Reshaping an antibody against an Alcaligenaceae ATPase

The target is an ATPase from Alcaligenaceae, or possibly one domain of it: MSVYIENVSALFILGHAGTGKTFLTNHFVASQRKSGHSWCVLDKDVVSEVWSGALLSAHGHDPNDRDSPFFKEAIRDLGYQGTLRIGRDQLELGTNVVFPAPWSRELASGALFSAAALNLPEHTRLGHVWLDLPIDVRKARIISRGDPRDQWKLDHWDDYVRGLKRPAAVSDGRVPVLDASLPIDEQITFLNNLAQGAS

The starting antibody Fv, with its heavy chain (HC) and light chain (LC) each numbered sequentially, is: VH: EVQLQQSGAELVKPGASVKLSCKASGYTFTYYSMHWVKQRPGQGLEWIGLINPESGSAYYNEKFKTRATLTVDKSSSTAYMQLSSLTSEDSAVYYCARLVVLKARIYFGVWGTGTTVTVSS VL: QIVLTQSPALMAASPGEKVTITCSVSSSVSSMGLHWYQQKSETSPKPWIYGASNLVSGVPIRFSGSGSGTSYSLTISSLEAEDAATYYCQQFNNLRTTFGGGTKLEIK

Modelled complex:
């Protein structure tokens, strides 16, 4: 293959905890496979889980910490960097990639809109969607999962909610919004349109 | 349909341990926490704890934290509860239960069949 | 830890009577996380009322739930023989959950 692989796509499925990024991602990929399209799921949490707890423990921190300044400053970027490195290799091989995660720092800097800034192949088609969900439904989904890494959020719910920020790129329309309460087939239709570049 | 099938009755001696199983079917096992609930004869329901099947991490009611161990086997969609240092007060029916989320309400919509444990001296 | 106190612990009533069971919560909780279960002898509990006032599918309309904050109730407008059971309230607003002690309802 040469520099003209124009059908290779990277789709960023964004949103706060409890919006159903993983559930939607898995159904989208299954739907695309039925249509003959291959996507690799690169979930930053899955990629980084092997080392995040170990690094936290080695520095005397709670291995379940995902919300502290220490985690955000020392560990967070490693997961995103590893995820992008794998994504580059998949895209170079002609495989589409979906990235379910918040990507808040990369959204704020604008890097998420540039394949070059992400060190992805030059001809990669970038797609973005922000999952939106009422805060009480998000809380219910977080509780239903029962993950110890969400304990701080649930114990300090009001503080957590007060600290939430909608990214500027979402507010100004650069990133389209998807209502995560819609039936799953309507959400998949929205994503299929993004994957085809119709948005 | 979502089902939780629990292991059969156990007769054990004081001081021993027991390991109970709960086999899930009809849903993606790793997407929902599994909860365990104790009920002594003629008494109410007491929450023991939960486990996240994806991570294997568990939360416990403080009362059970030192004696209960929750685990999962993802390949067989089965959750386990081991209870150690058994006494007669541990003679009970033990349920596994899964959450249902409906209009942002969270309750135990699916219960296991229950396992009776009898601790006999 | 949040404690739920049910009253009465045991009661008997005749068919056709109105029955009210109460659940007192040690600190205020969201009604969205207050639930009721029905349990008959030798069976698993069944979800009955969720979010304080919503009937689970298949629950007879003679059942209702109400309340907020620290005080909740389950009401049977006209008792039927099949309603003999133990009823449990539950709070579930966080990872941890607690149950009331139960109210055993018998038919006279």
């Amino acid at each position: 293959m040469s520099v003209y692989i124009e059908n290779v796509s990277a789709l960023f499925i964004l949103g706060h905890a409890g919006t159903g990024k993983t559930f939607l991602t898995n159904h989208f990929v299954a739907s695309q496979r039925k249509s003959g399209h291959s996507w690799c799921v690169l979930d930053k949490d899955v990629v980084s889980e092997v080392w995040s707890g170990a690094l936290l423990s080695a520095h005397g921190h709670d291995p379940n910490d995902r919300d502290s300044p220490f985690f955000k400053e020392a560990i967070r970027d490693l997961g995103y960097q590893g995820t992008l490195r794998i994504g580059r290799d998949q895209l170079e091989l002609g495989t589409n990639v979906v990235f379910p995660a918040p990507w808040s720092r990369e959204l704020a800097s604008g890097a998420l809109f540039s394949a070059a800034a992400l060190n992805l192949p030059e001809h990669t088609r970038l797609g973005h969607v922000w999952l939106d969900l009422p805060i009480d439904v998000r809380k219910a989904r977080i509780i239903s999962r029962g993950d110890p890494r969400d304990q701080w959020k649930l114990d300090h719910w009001d503080d957590y909610v007060r600290g939430l920020k909608r990214p500027a790129a979402v507010s100004d329309g650069r990133v389209p919004v998807l209502d995560a309460s819609l039936p799953i087939d309507e959400q998949i239709t929205f994503l299929n349109n993004l994957a085809q570049g119709a948005s | 349909e979502v089902q939780l099938q629990q292991s059969g009755a156990e007769l054990v001696k004081p001081g021993a341990s027991v390991k109970l199983s709960c086999k899930a079917s009809g849903y993606t096992f790793t997407y929902y926490s599994m909860h365990w609930v104790k009920q002594r004869p003629g008494q109410g329901l007491e929450w023991i704890g939960l486990i996240n099947p994806e991570s294997g991490s568990a939360y416990y009611n403080e009362k059970f934290k030192t004696r209960a161990t929750l685990t999962v086997d993802k390949s067989s969609s089965t959750a386990y509860m081991q209870l150690s240092s058994l006494t007669s007060e541990d003679s009970a029916v033990y349920y596994c239960a899964r959450l249902v989320v409906l209009k942002a309400r969270i309750y135990f919509g699916v219960w296991g069949t229950g396992t009776t444990v009898t601790v006999s001296s | 830890q949040i404690v739920l106190t049910q009253s009465p612990a045991l009661m008997a009533a005749s068919p056709g009577e109105k029955v009210t069971i109460t659940c007192s919560v040690s600190s205020s909780v969201s009604s969205m996380g207050l639930h009721w279960y029905q349990q008959k002898s030798e069976t698993s509990p069944k979800p009955w009322i969720y979010g304080a006032s919503n009937l689970v599918s298949g629950v007879p309309i003679r059942f209702s739930g109400s309340g907020s904050g620290t005080s909740y109730s389950l009401t049977i407008s006209s008792l039927e023989a099949e309603d003999a059971a133990t009823y449990y309230c539950q709070q579930f607003n966080n990872l941890r959950t607690t149950f009331g002690g139960g109210t055993k309802l018998e038919i006279k």

All structures and binding effects described here are computed, and none has been measured.

What does LC p.Leu95Ser do to the starting design?

Prediction: It underperforms in silico. The substitution replaces a hydrophobic side chain in CDR-L3 with a small polar one. Neither this variant nor the starting design can be placed reliably on the target, so contacts cannot explain the result. The starting sequence remains the working design, the one each trial is made from and compared with.

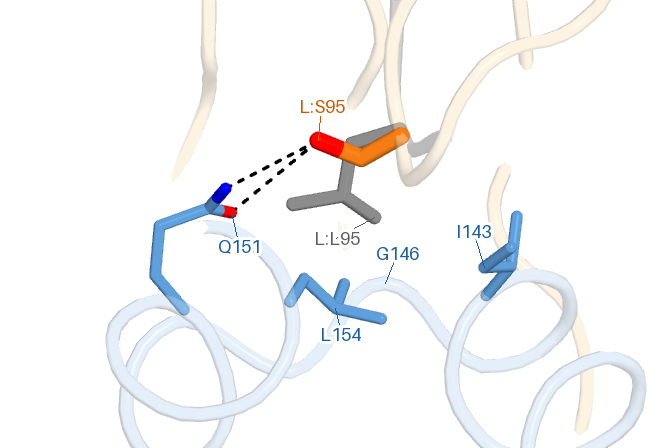
LC p.Leu95Ser is shown with target Ile143, Gly146, Gln151 and Leu154, with the old side chain in gray, the new one in orange and target residues in blue. Here and below, any dashes link polar atoms that lie close in one sampled model; only those that persist from model to model count as bonds in the text.

How does LC p.Asn94Asp fare at the neighboring position?

Prediction: The substitution is predicted to impair binding and is dropped. Aspartate keeps roughly the shape of asparagine but adds a negative charge and gives up the amide's hydrogen bond donor. With the pose uncertain both before and after, it is unclear which difference matters.

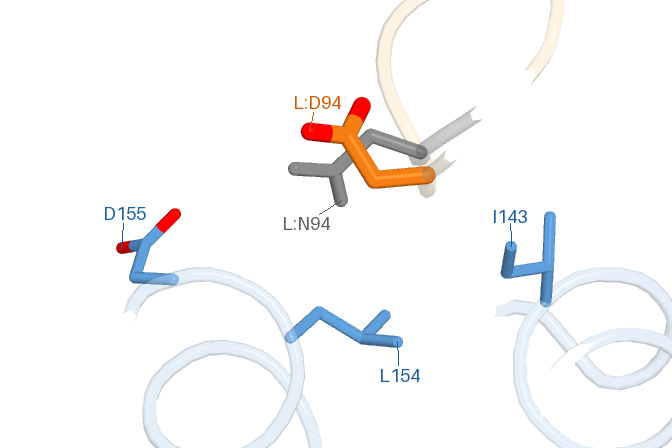
LC p.Asn94Asp is shown with target Ile143, Leu154 and Asp155.

What is the effect of HC p.Asn52Thr in CDR-H2?

Prediction: This variant underperforms in silico, so HC Asn52 stays. Threonine is also polar, but it is shorter and branches close to the backbone. The model still finds no dependable arrangement of the complex from which to draw a reason.

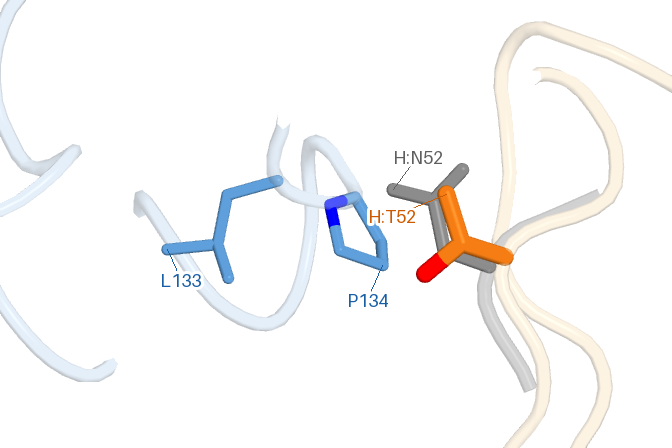
HC p.Asn52Thr is shown with target Leu133 and Pro134, with the earlier binder laid onto the variant's pose.

What happens when HC p.Tyr31His is combined with HC p.Leu99Ala?

Prediction: Together they are predicted to impair binding, and neither is kept. One puts a smaller, more polar ring in CDR-H1, while the other trims a hydrophobic side chain in CDR-H3 to a methyl group. The binding mode remains unresolved, and the trial cannot separate their effects.

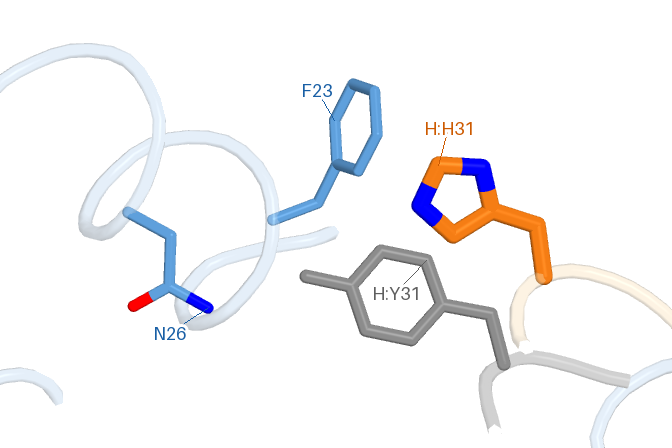
HC p.Tyr31His is shown with target Phe23 and Asn26.

How do HC p.Leu50Lys and HC p.Ile106Val perform together?

Prediction: The pair underperforms in silico and is set aside. Lysine brings a positive charge to a hydrophobic position in CDR-H2, and valine shortens a CDR-H3 side chain by one carbon. Either could be responsible, and again there is no trustworthy pose to inspect.

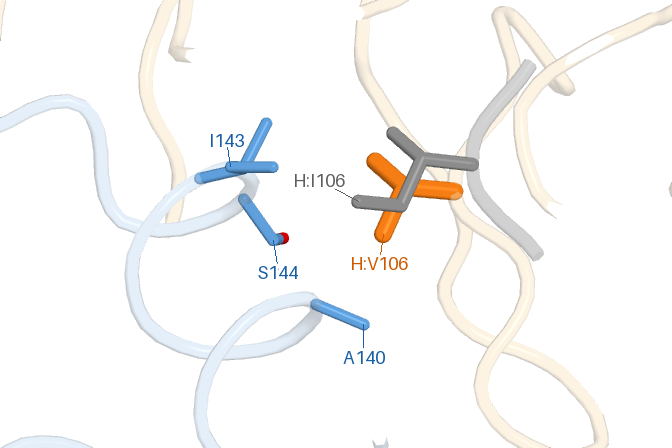
HC p.Ile106Val is shown with target Ala140, Ile143 and Ser144.

What follows from HC p.Ile106Pro on its own?

Prediction: It is predicted to improve binding greatly, and it enters the working design. Where the isoleucine version has no reliable pose, the proline version docks with its ring against target Ala140 and Ile143. These residues lie about one turn apart on a helix and offer a nonpolar patch suited to a compact hydrocarbon ring. Proline also restricts the backbone, so it may hold CDR-H3 in a shape that fits this helix, something isoleucine and valine would do less readily.

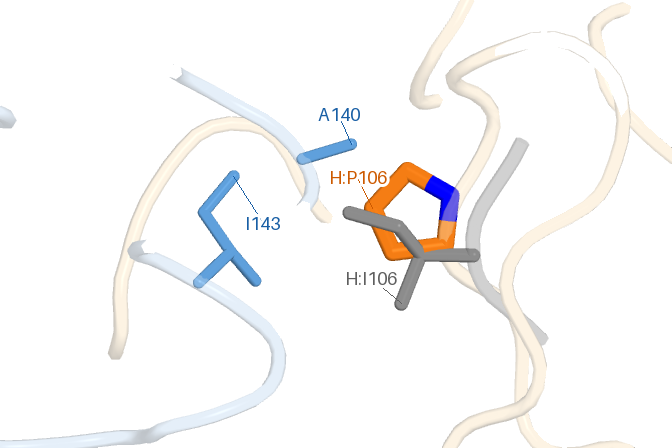
HC p.Ile106Pro is shown with target Ala140 and Ile143.

What does LC p.Asn94Arg bring to this design?

Prediction: Computed binding is essentially unchanged, and the asparagine is retained. LC Asn94 rests against target Leu154, whereas arginine lies against target Asp155 instead. Next door, LC Leu95 picks up a contact with target Pro148. Although a positive side chain looks like a natural partner for aspartate, the substitution seems only to exchange contacts of similar value.

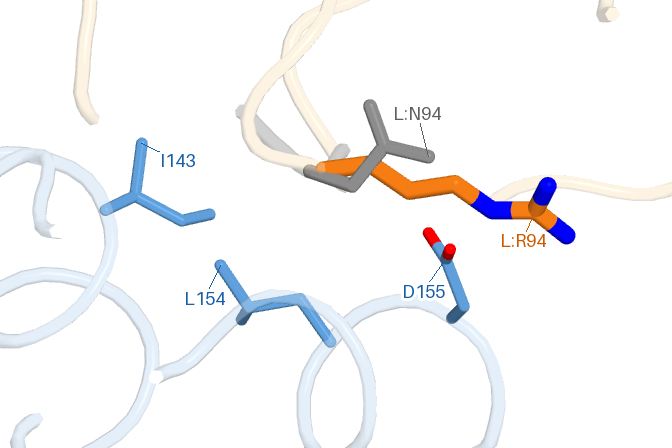
LC p.Asn94Arg is shown with target Ile143, Leu154 and Asp155.

How does the design respond to HC p.Tyr59Ile?

Prediction: The variant outperforms the working design in silico and replaces it. The CDR-H2 tyrosine leans on target Gln151, while isoleucine meets target Pro148 at the start of the same helix. A branched aliphatic side chain plausibly suits the nonpolar proline ring better than tyrosine suits the polar glutamine. The gain comes even though HC Ser33 loses its contact with target Gly146.

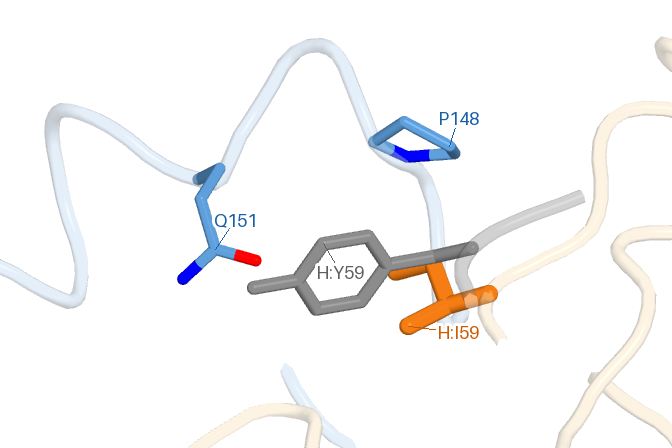
HC p.Tyr59Ile is shown with target Pro148 and Gln151.

What comes of pairing HC p.Tyr32Val with LC p.Asn94Arg?

Prediction: The pair performs about as well as the working design in silico and is not adopted. HC Tyr32, in CDR-H1, only grazes target Ser144 and Arg145, and valine keeps just a faint touch on Ser144.

In the current working design, LC Asn94 hydrogen bonds to target Gln151 and Asp155 as well as touching Leu154. Arginine lies along Leu154 and Asp155 and forms a salt bridge with the latter, but the asparagine's hydrogen bonds are gone. The new charge pair may simply compensate for them, which would fit the neutral result for arginine alone.

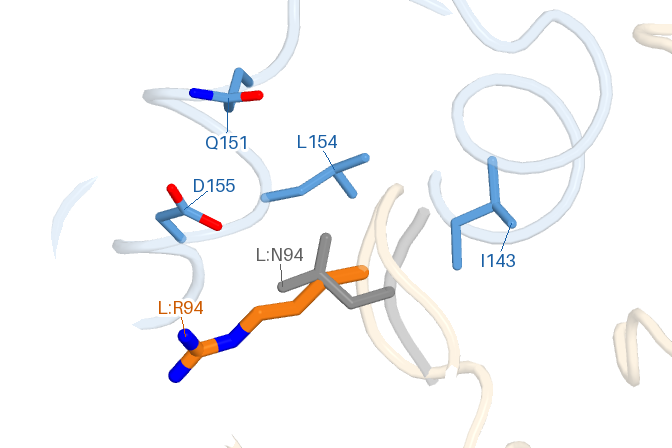
LC p.Asn94Arg is shown with target Ile143, Gln151, Leu154 and Asp155.

What is the result of HC p.Ala104Tyr together with LC p.Asn93Tyr?

Prediction: They are predicted to impair binding severely, and both are discarded. At HC position 104 in CDR-H3, tyrosine touches the same target residues as alanine, Asp136 and Val137. In CDR-L3, LC Asn93 brushes target Lys139 and Ile143, but its replacement makes no lasting contact.

The effects spread further. HC Leu99 loses target Ser144, HC Pro106 loses target Ala140, and LC Met32 loses target Asp136, while LC Asn94 gains a hydrogen bond to the backbone of target Leu154. This pattern suggests that the added bulk shifts the antibody along the helix or away from it, though the trial does not show which tyrosine is responsible.

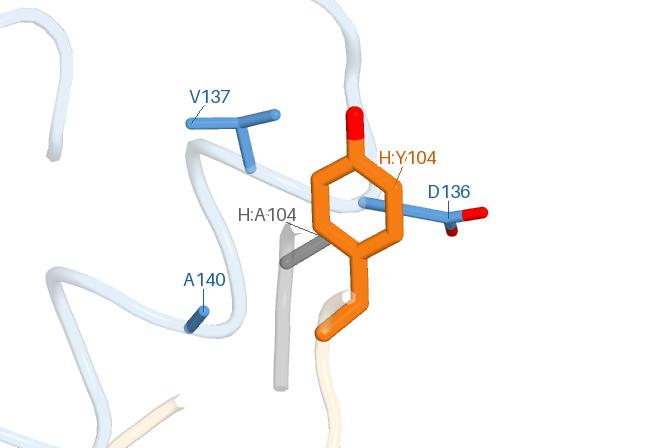
HC p.Ala104Tyr is shown with target Asp136, Val137 and Ala140.

Where do HC p.Val101Ile and LC p.Phe92Leu take the design?

Prediction: The combination is predicted to improve binding, and both substitutions are carried forward. HC Val101 in CDR-H3 contacts target Ala140, and isoleucine, one carbon larger, extends that contact to Arg141 and Ser144. In CDR-L3, leucine sits against target Ile143 just as phenylalanine does. Fuller coverage of the helix is a plausible reason for the gain, but a better fit of leucine could also contribute, since neither is tested alone.

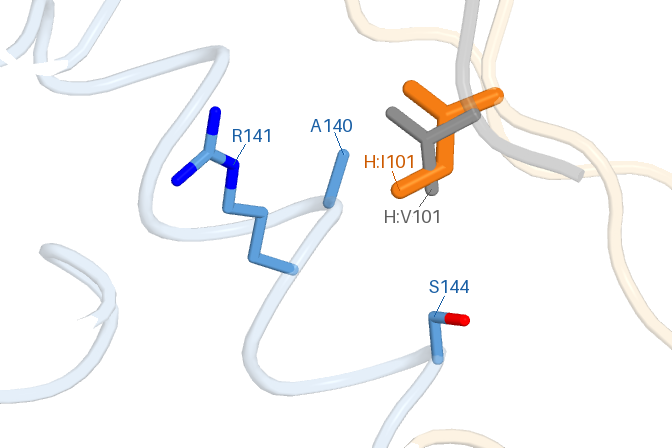
HC p.Val101Ile is shown with target Ala140, Arg141 and Ser144.

What do HC p.Ser33Tyr and HC p.Asn52Asp do in combination?

Prediction: This variant underperforms by a wide margin in silico and is not kept. In the working design, HC Ser33 in CDR-H1 hydrogen bonds to the backbone of target Ser144 through both its main chain and its side chain. HC Asn52 hydrogen bonds to the backbone of target Arg145. After the substitutions, the model can no longer place the antibody with confidence.

These target residues end a helix, where backbone carbonyls are typically free to accept hydrogen bonds. Tyrosine may be too large for so close an approach, and aspartate cannot donate such a bond as asparagine can. Either or both could explain the loss.

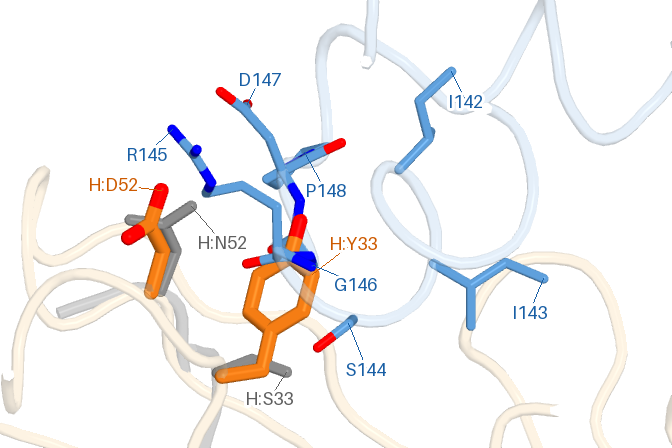
HC p.Ser33Tyr and HC p.Asn52Asp are shown with target Ile142 through Pro148, with the variant laid onto the earlier design's pose.

How does HC p.Ala104Phe fare as a single substitution?

Prediction: It is predicted to impair binding, so alanine stays. Phenylalanine meets target Asp136 and Val137, the same partners as alanine, so the contacts alone do not explain the decline. Since both variants with a ring here fall behind, a reasonable inference is that this spot beside the helix has little room for a large side chain.

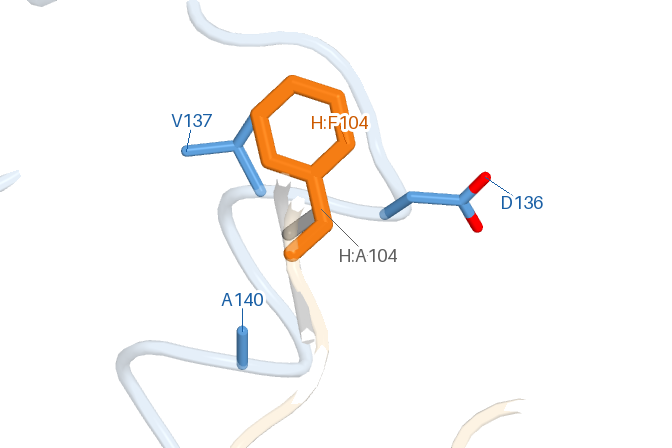
HC p.Ala104Phe is shown with target Asp136, Val137 and Ala140.

What difference does LC p.Leu95Val make?

Prediction: It makes little difference to predicted binding, and leucine is retained. LC Leu95 nestles among target Gly146, Gln151 and Leu154, whereas the shorter valine contacts target Ile143. Each finds a hydrophobic partner, which may be why they are comparable. The earlier result with serine also fits a preference for a nonpolar side chain, although it comes without a reliable pose.

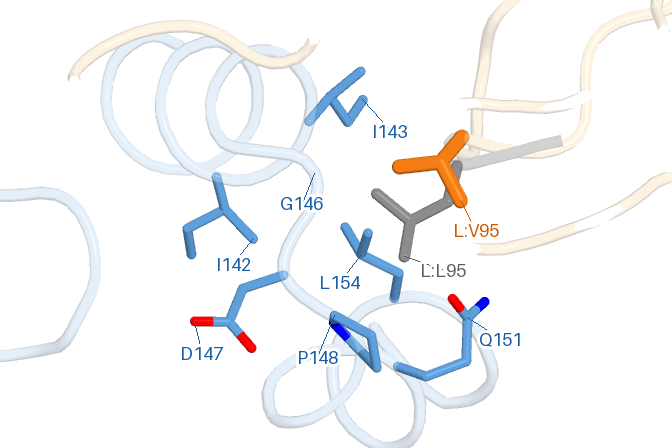
LC p.Leu95Val is shown with nearby target residues, including Ile143, Gly146, Gln151 and Leu154.

What is the outcome of HC p.Tyr32Asp with LC p.Met32Ser?

Prediction: The pair is about level with the working design in silico, and neither is adopted. HC Asp32 forms a hydrogen bond to target Ser144, replacing the tyrosine's glancing contact with Ser144 and Arg145. In CDR-L1, serine gives up the methionine's contact with target Asp136 and finds no stable substitute. The gain and loss may cancel, or both may be minor.

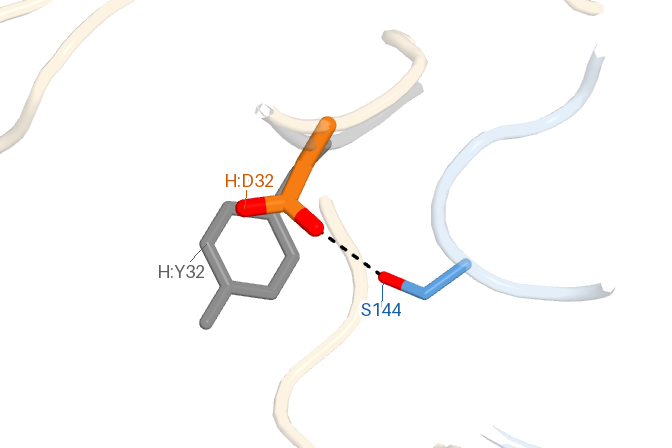
HC p.Tyr32Asp is shown with target Ser144.

The best design overall carries HC p.Tyr59Ile, HC p.Val101Ile, HC p.Ile106Pro and LC p.Phe92Leu. It far outperforms the starting design in silico, and its interface is modelled with confidence.

Its sequence is: VH: EVQLQQSGAELVKPGASVKLSCKASGYTFTYYSMHWVKQRPGQGLEWIGLINPESGSAIYNEKFKTRATLTVDKSSSTAYMQLSSLTSEDSAVYYCARLVILKARPYFGVWGTGTTVTVSS VL: QIVLTQSPALMAASPGEKVTITCSVSSSVSSMGLHWYQQKSETSPKPWIYGASNLVSGVPIRFSGSGSGTSYSLTISSLEAEDAATYYCQQLNNLRTTFGGGTKLEIK

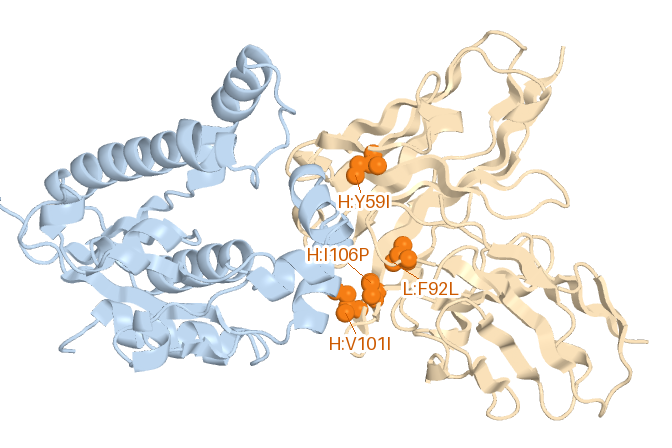
The whole final complex is shown with the target in pale blue, the binder in pale orange and the side chains that differ from the start as orange spheres.

What, then, does this target want from a binder?

The predictions favor compact nonpolar side chains along the target helix from Asp136 to Arg145. HC Pro106, against target Ala140 and Ile143, brings the largest gain from a single substitution. Around it, HC Ala104 stays small beside target Asp136 and Val137, HC Ile101 covers target Ala140, Arg141 and Ser144, and HC Leu99 and LC Leu92 both meet target Ile143.

At the end of that helix, the models favor small hydrogen bond donors, HC Ser33 and HC Asn52, facing the target backbone at Ser144 and Arg145. Beyond it, aliphatic side chains return, with HC Leu50 on target Gly146, HC Ile59 beside HC Ser57 on target Pro148, and leucine or valine at LC position 95. Asparagine or arginine at LC position 94 suits target Leu154 and Asp155. On a separate helix, target Phe23 and Asn26 are met by HC Tyr31, which offers both a ring and a hydrogen bond.

The predictions argue against aromatic bulk at HC position 104 and against replacing HC Ser33 and HC Asn52 with tyrosine and aspartate together. More tentatively, they disfavor threonine at HC position 52, aspartate at LC position 94 and serine at LC position 95. HC position 32 appears tolerant, and a new salt bridge or hydrogen bond brings no predicted advantage in the variants that give up other contacts along with it.